Scientist: The target is an isochorismatase-like domain-containing protein from Enterococcus.

Target sequence: MLVIVDMQNRILDENDENYVPTATKLIPPIKERLNHARQTGELVIYTRDIPVEYQTEEEHPKLQIISELVPLATEMILKKHYFALSPQQLLEIQALPEVEGQKTIELVGAELNLCVLANTLALQSVFPEADLFIKTKHVTGNALSQETLALLREFHVQVE

Starting nanobody, numbered sequentially along the chain: EVQLVESGGGLVKPGGSLRLSCAASGFTVSKYPMAWFRQAPGKEREFVSAIRTNPSTYYADSVKGRFTISRDNAKNSLYLQMNSLRAEDTAVYYCAANLTSFDGLRPEGFDVWGQGTLVTVSS

Folding the sequences together gives this model.
Amino acid sequence: MLVIVDMQNRILDENDENYVPTATKLIPPIKERLNHARQTGELVIYTRDIPVEYQTEEEHPKLQIISELVPLATEMILKKHYFALSPQQLLEIQALPEVEGQKTIELVGAELNLCVLANTLALQSVFPEADLFIKTKHVTGNALSQETLALLREFHVQVE
Amino acid sequence: EVQLVESGGGLVKPGGSLRLSCAASGFTVSKYPMAWFRQAPGKEREFVSAIRTNPSTYYADSVKGRFTISRDNAKNSLYLQMNSLRAEDTAVYYCAANLTSFDGLRPEGFDVWGQGTLVTVSS
Repeated sequence: MLVIVDMQNRILDENDENYVPTATKLIPPIKERLNHARQTGELVIYTRDIPVEYQTEEEHPKLQIISELVPLATEMILKKHYFALSPQQLLEIQALPEVEGQKTIELVGAELNLCVLANTLALQSVFPEADLFIKTKHVTGNALSQETLALLREFHVQVE
Repeated sequence: EVQLVESGGGLVKPGGSLRLSCAASGFTVSKYPMAWFRQAPGKEREFVSAIRTNPSTYYADSVKGRFTISRDNAKNSLYLQMNSLRAEDTAVYYCAANLTSFDGLRPEGFDVWGQGTLVTVSS
């Protein structure tokens, strides 16, 4: 299972309060990883962070997934309003037929110390038998990147 | 109560046009993925068209360029404009919505269905 975390237009806009200066460098390696997932029939899930002030504008262009990673019809998007997916959303992922016997979960995107960290541990809790993977070329954030990677290793996440 | 009601089906000659409507109640159409499916006699139900919340549109290859999906948020309704109709388009057409947490177009994710409206394309 590939989970693409919050790769939205606003993190690429230098005038946005949510700008992540290093996020542009993620696009080619994440695109390559996504293409591989599509070629092998791997389940792909996207998350979109929807701040509370956008409750009437959830489809605002700044909150859309970047055009380089446009979801296919068969790929799924979860809107979230906090750092982690809700317990209900995690149970809905667990209930998917495609995840029965799920052995690997890989997360890519931003921000490493926030939404990536939170959802990695959340998914570990509902898939305790799965191996979790983070590749440093697929993740970035504005703060605490080395500390976050070290913490993920302490939780037995495979950091490469 | 969550409900979908299709209308606009009927008899039309090949090359003709019809517009199907789907009135929704109990939820807001702009907040959920919605789709049209069809089922010809003796065949499995097949995907026709879908719309995401952002609102990206999708079409089966057999209808691309001839059919257009749309929604009207003020009327809380989904539409299917069908042009250049062919005999093979004869089917019962169903409106469906995905009310799960996923913004996805997987057939298994559509959990609300209308009763269907019959479209017959015949000379």

Colleague: Every structure and binding outcome here comes from computation, not experiment.

Scientist: What does p.Arg106Val do in the binder's CDR3?

Colleague: Computed binding goes down. Arg106 lies against target Met76 and forms a salt bridge with target Glu98. With valine, the binder cannot be placed reliably, plausibly because a short, neutral side chain cannot keep that charge pair. The starting design remains the template, our running best.

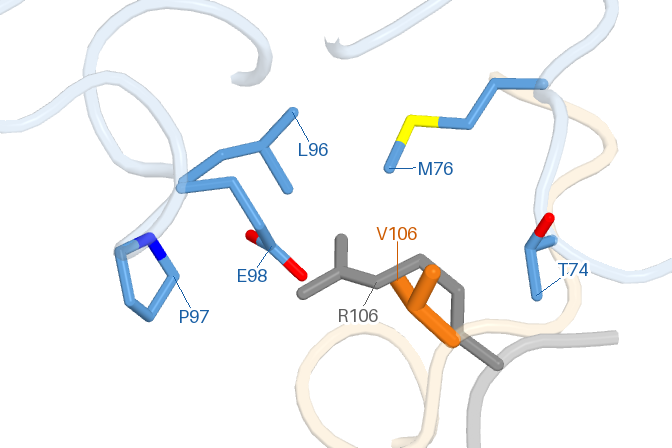
Binder p.Arg106Val, with the old side chain gray, the new one orange, and target residues including Met76 and Glu98 blue. Throughout, dashed lines are the polar contacts of just the one model drawn; the discussion ignores those that don't recur across predictions.

Scientist: And p.Ser101Thr + p.Gly104Asn, in the same loop?

Colleague: Computed binding is about level, so neither is kept. Thr101 retains serine's hydrogen bond to target Glu92 and adds packing there and on Gln89. Asn104 rests against target Met76, which glycine only grazes. Binder Arg106 gains contacts too, but binder Glu108 comes near target Glu98, and that repulsion may offset the gains.

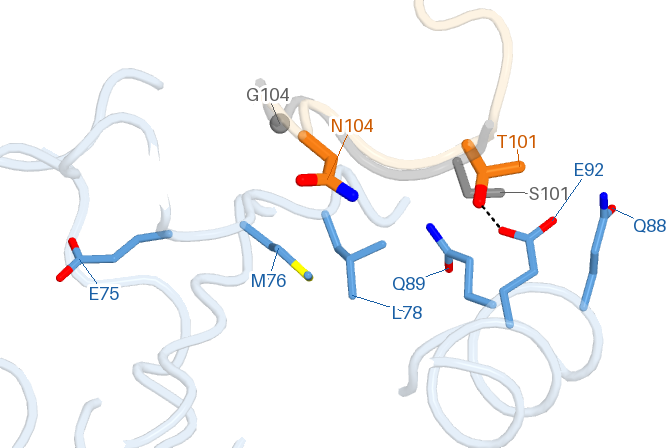
Binder p.Ser101Thr + p.Gly104Asn with target Met76, Gln89 and Glu92.

Scientist: How about p.Arg52Tyr, in CDR2?

Colleague: It is a poorer predicted binder. Arg52 hydrogen-bonds to the target backbone at Leu72, Ala73 and Glu75 and leans on Ile77. The variant's placement is uncertain; tyrosine's single hydroxyl probably cannot replace arginine's several donors.

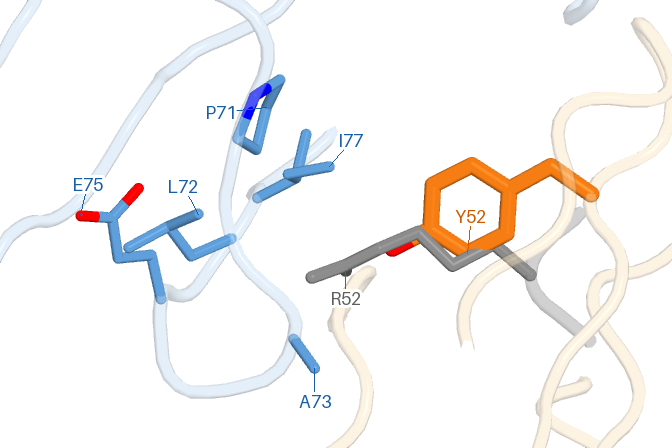
Binder p.Arg52Tyr with target Leu72, Ala73 and Glu75.

Scientist: What comes of p.Thr53Glu + p.Asp103Tyr?

Colleague: The pair underperforms in silico, with no dependable model of the complex. In the template, Thr53 in CDR2 hydrogen-bonds to target Glu59, and Asp103 in CDR3 pairs backbone to backbone with target Ile77. Glutamate might repel Glu59, or tyrosine might disturb the pairing; this round cannot separate them.

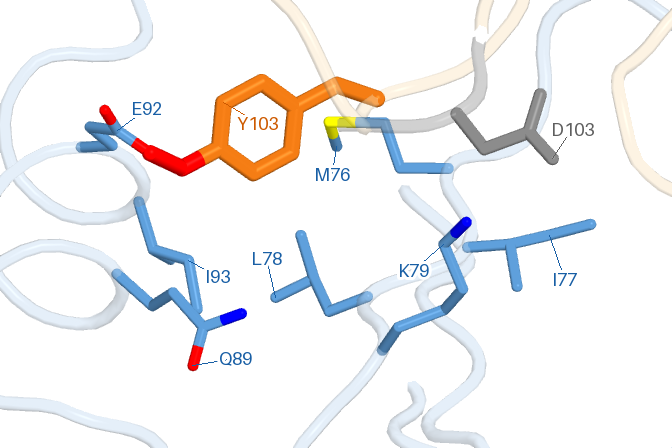
Binder p.Asp103Tyr with target Ile77, Leu78 and Lys79.

Scientist: And p.Thr53Arg alone?

Colleague: Computed binding falls. A positive charge might seem suited to target Glu59, yet no clear binding arrangement emerges. Arginine may be too long for the spot where threonine makes its hydrogen bond.

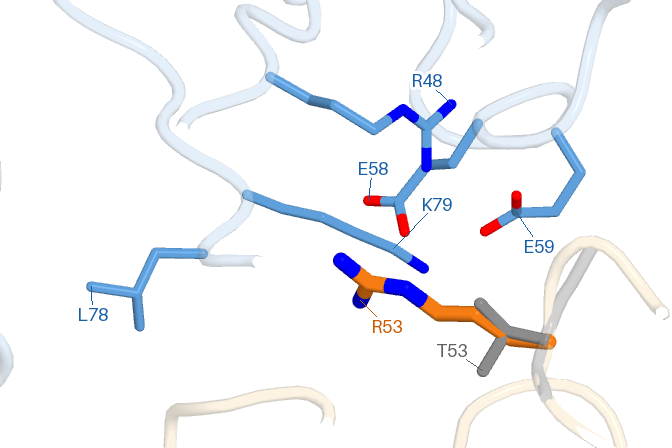
Binder p.Thr53Arg, laid onto the template's pose, with target Arg48, Glu59 and Lys79.

Scientist: What happens with p.Arg52Val?

Colleague: It underperforms in silico, and its contacts are unresolved. Valine's side chain has no donors, so the likely cost is arginine's hydrogen bonds to the target backbone.

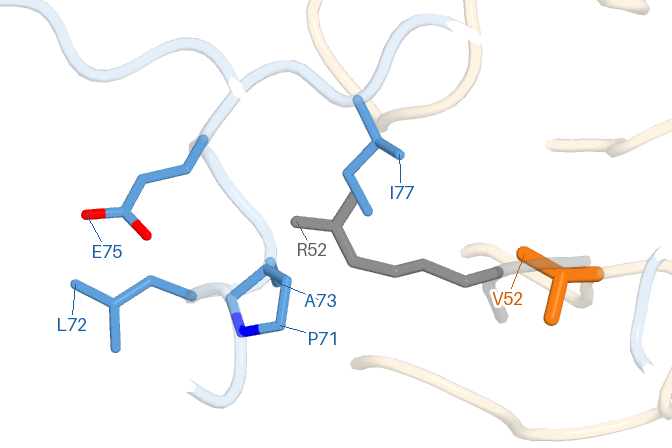
Binder p.Arg52Val with target Leu72, Ala73 and Ile77.

Scientist: And p.Tyr58Asp, also in CDR2?

Colleague: This is a poorer predicted binder. Tyr58 sits against target Ala73, whereas the variant has no trustworthy placement. A small, charged side chain presumably covers that nonpolar spot less well.

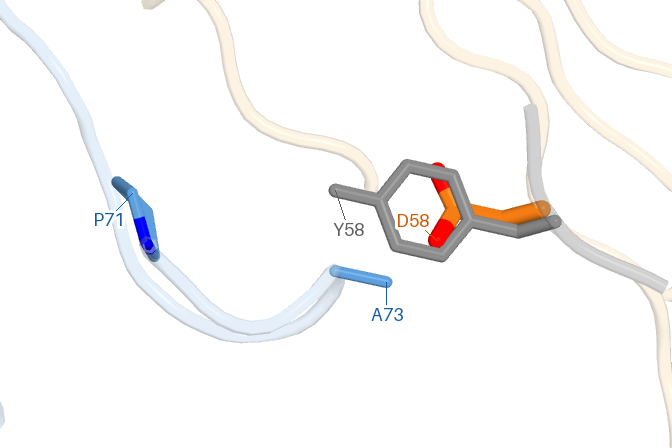
Binder p.Tyr58Asp with target Pro71 and Ala73.

Scientist: How does p.Arg52Gln + p.Asn54Gln fare?

Colleague: Computed binding drops, and the geometry becomes uncertain. Glutamine shortens the side chain that reaches the target backbone from position 52, and lengthens the one that hydrogen-bonds to target Gln64 from position 54. Either mismatch could be responsible.

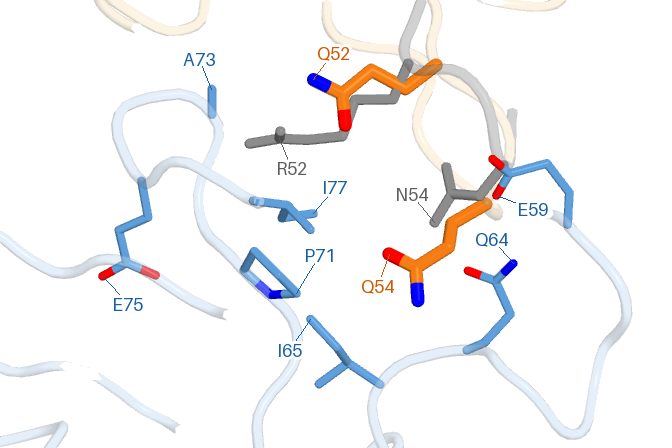
Binder p.Arg52Gln + p.Asn54Gln, laid onto the template's pose, with target Gln64, Ala73 and Glu75.

Scientist: What about p.Tyr58Phe?

Colleague: It roughly ties in silico, and the template keeps tyrosine. Phenylalanine also covers target Ala73. Taken with the aspartate result, this suggests the ring matters more than the hydroxyl.

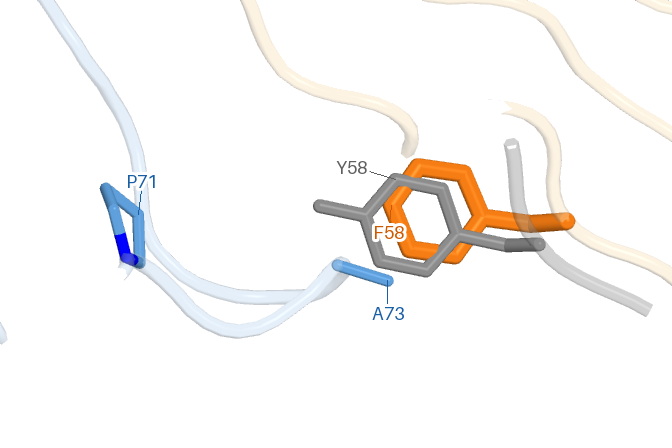
Binder p.Tyr58Phe with target Pro71 and Ala73.

Scientist: Back in CDR3, what does p.Ser101Asn do?

Colleague: It gives a poorer predicted binder, with no settled position on the target. Serine and threonine both hydrogen-bond to target Glu92, so a compact hydroxyl may fit where a longer amide does not.

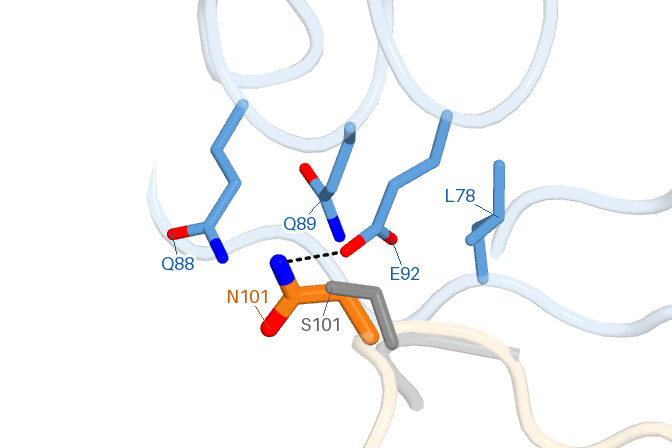
Binder p.Ser101Asn with target Gln89 and Glu92.

Scientist: And p.Arg52Asn?

Colleague: That underperforms in silico and leaves the interface undefined. Asparagine can donate hydrogen bonds, but probably lacks arginine's reach to the target backbone. The template is still the starting design.

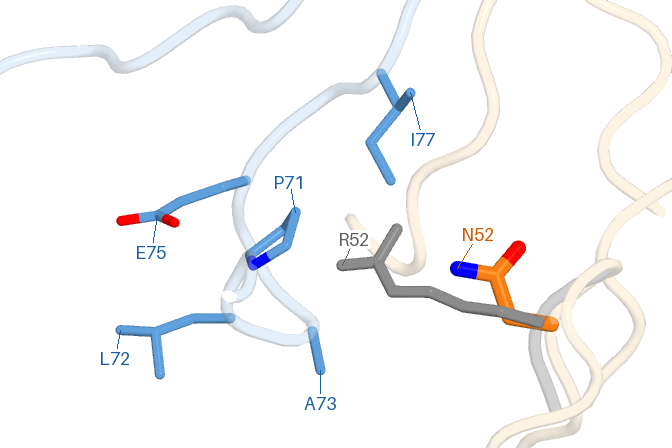
Binder p.Arg52Asn with target Leu72, Ala73 and Glu75.

Scientist: How does p.Gly104Thr fare?

Colleague: Computed binding goes up, and this becomes the template. Glycine only brushes target Glu75 and Met76; threonine hydrogen-bonds to the target backbone at Thr74 and Glu75 and nestles against Met76. That apparently outweighs binder Arg52 losing its packing on target Ile77.

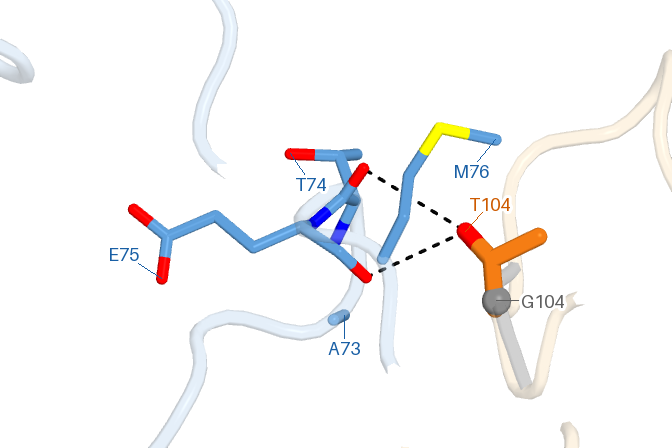
Binder p.Gly104Thr with target Thr74, Glu75 and Met76.

Scientist: On that template, what about p.Arg106Leu?

Colleague: It is a much poorer predicted binder, and is dropped. Here Arg106 touches target Thr74 and Met76 while pairing with Glu98. The variant's contacts cannot be read reliably, but hydrophobic bulk seems no replacement for the salt bridge.

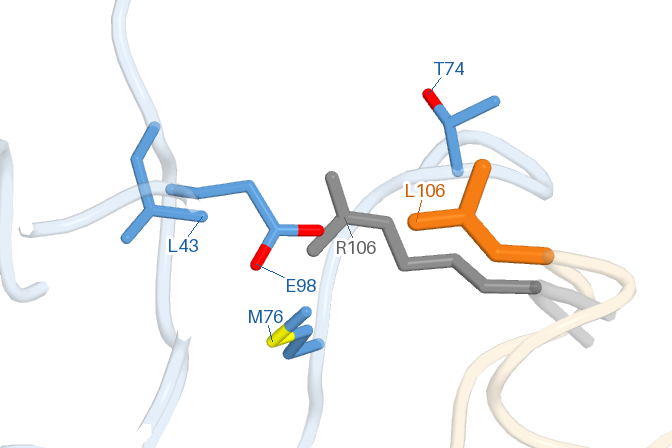
Binder p.Arg106Leu with target Thr74, Met76 and Glu98.

Scientist: And p.Gly109Leu, further along CDR3?

Colleague: It outperforms the template in silico by a wide margin and replaces it. Glycine has no consistent target contact, and leucine only skims target Met76, too little to explain such a gain. Perhaps replacing a flexible glycine steadies the loop.

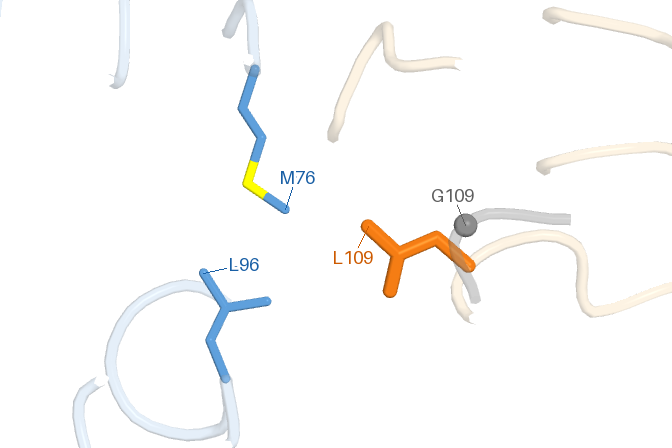
Binder p.Gly109Leu with target Met76 and Leu96.

Scientist: What comes of p.Pro55Gly + p.Leu109Phe?

Colleague: This is a better predicted binder, and both substitutions enter the template. Phe109 packs against target Met76 and Leu96, a hydrophobic patch that leucine hardly reaches. Position 55 in CDR2 makes no lasting contact with either residue in place, though neighboring Asn54 regains its hydrogen bond to target Gln64. Aromatic packing, a freer CDR2, or both could contribute.

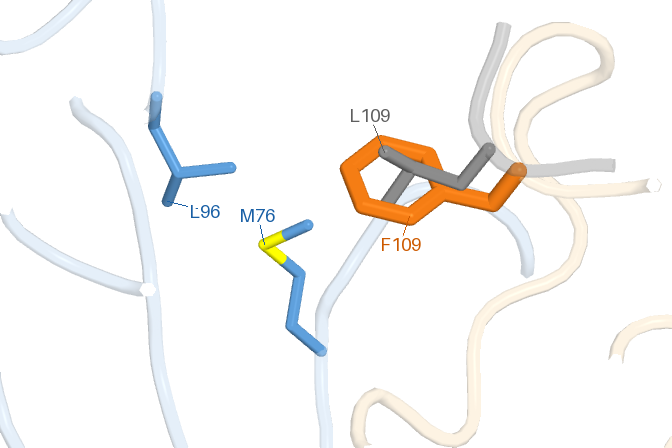
Binder p.Leu109Phe with target Met76 and Leu96.

Scientist: And p.Arg106Tyr?

Colleague: Computed binding goes down sharply, so arginine stays. Tyrosine still rests on target Thr74, but the salt bridge to Glu98 disappears, and binder Thr104 loses its hydrogen bond to the backbone of target Glu75. As with valine and leucine, the missing charge is a likely cause.

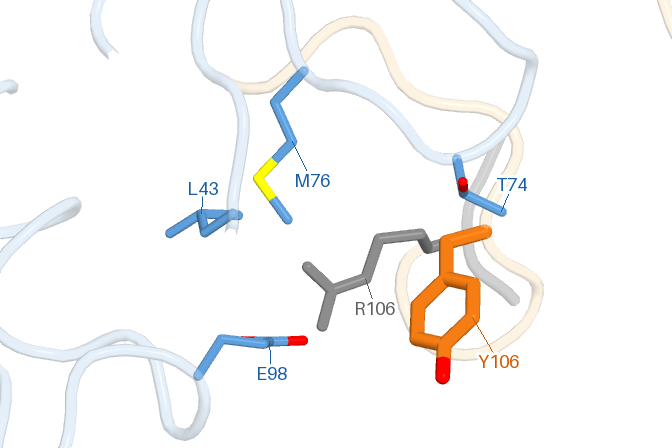
Binder p.Arg106Tyr with target Thr74, Met76 and Glu98.

Scientist: Which design ranks highest overall?

Colleague: The one carrying p.Pro55Gly + p.Gly104Thr + p.Gly109Phe. It is a far better predicted binder than the start, with a confidently modelled interface.

Its sequence: EVQLVESGGGLVKPGGSLRLSCAASGFTVSKYPMAWFRQAPGKEREFVSAIRTNGSTYYADSVKGRFTISRDNAKNSLYLQMNSLRAEDTAVYYCAANLTSFDTLRPEFFDVWGQGTLVTVSS

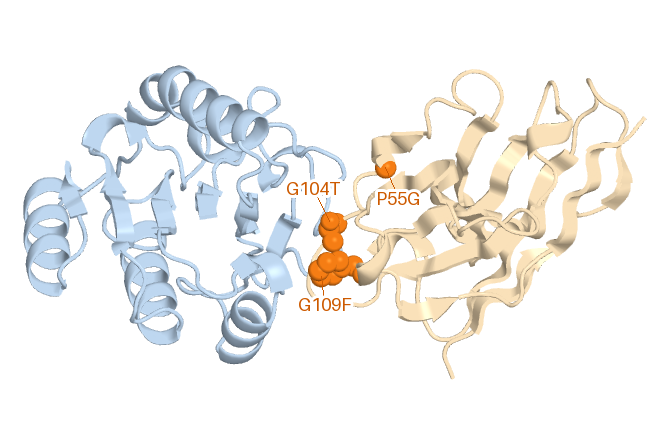
The whole final complex, with the target pale blue, the binder pale orange, and side chains that differ from the start as orange spheres.

Scientist: What does this target want from a binder?

Colleague: The predictions favor hydrophobic cover surrounded by well-placed polar contacts. Binder Phe102 lies across target Met76, Leu78, Ile93 and Leu96, and binder Phe109 extends that cover. The backbones of binder Asp103 and Leu105 pair with target Ile77 and Ala73, although no round isolates positions 102, 103 or 105.

On the binder, they favor arginine at 52 for the target backbone and at 106 for target Glu98. Small hydroxyl side chains suit 53 and 101, facing target Glu59 and Glu92, as does threonine at 104, beside target Glu75. Asparagine at 54 meets target Gln64, and either tyrosine or phenylalanine serves at 58.

They disfavor replacing either arginine, lengthening the side chains at 53 or 101, exchanging the ring at 58 for an acid, and leaving glycine at 104 or 109.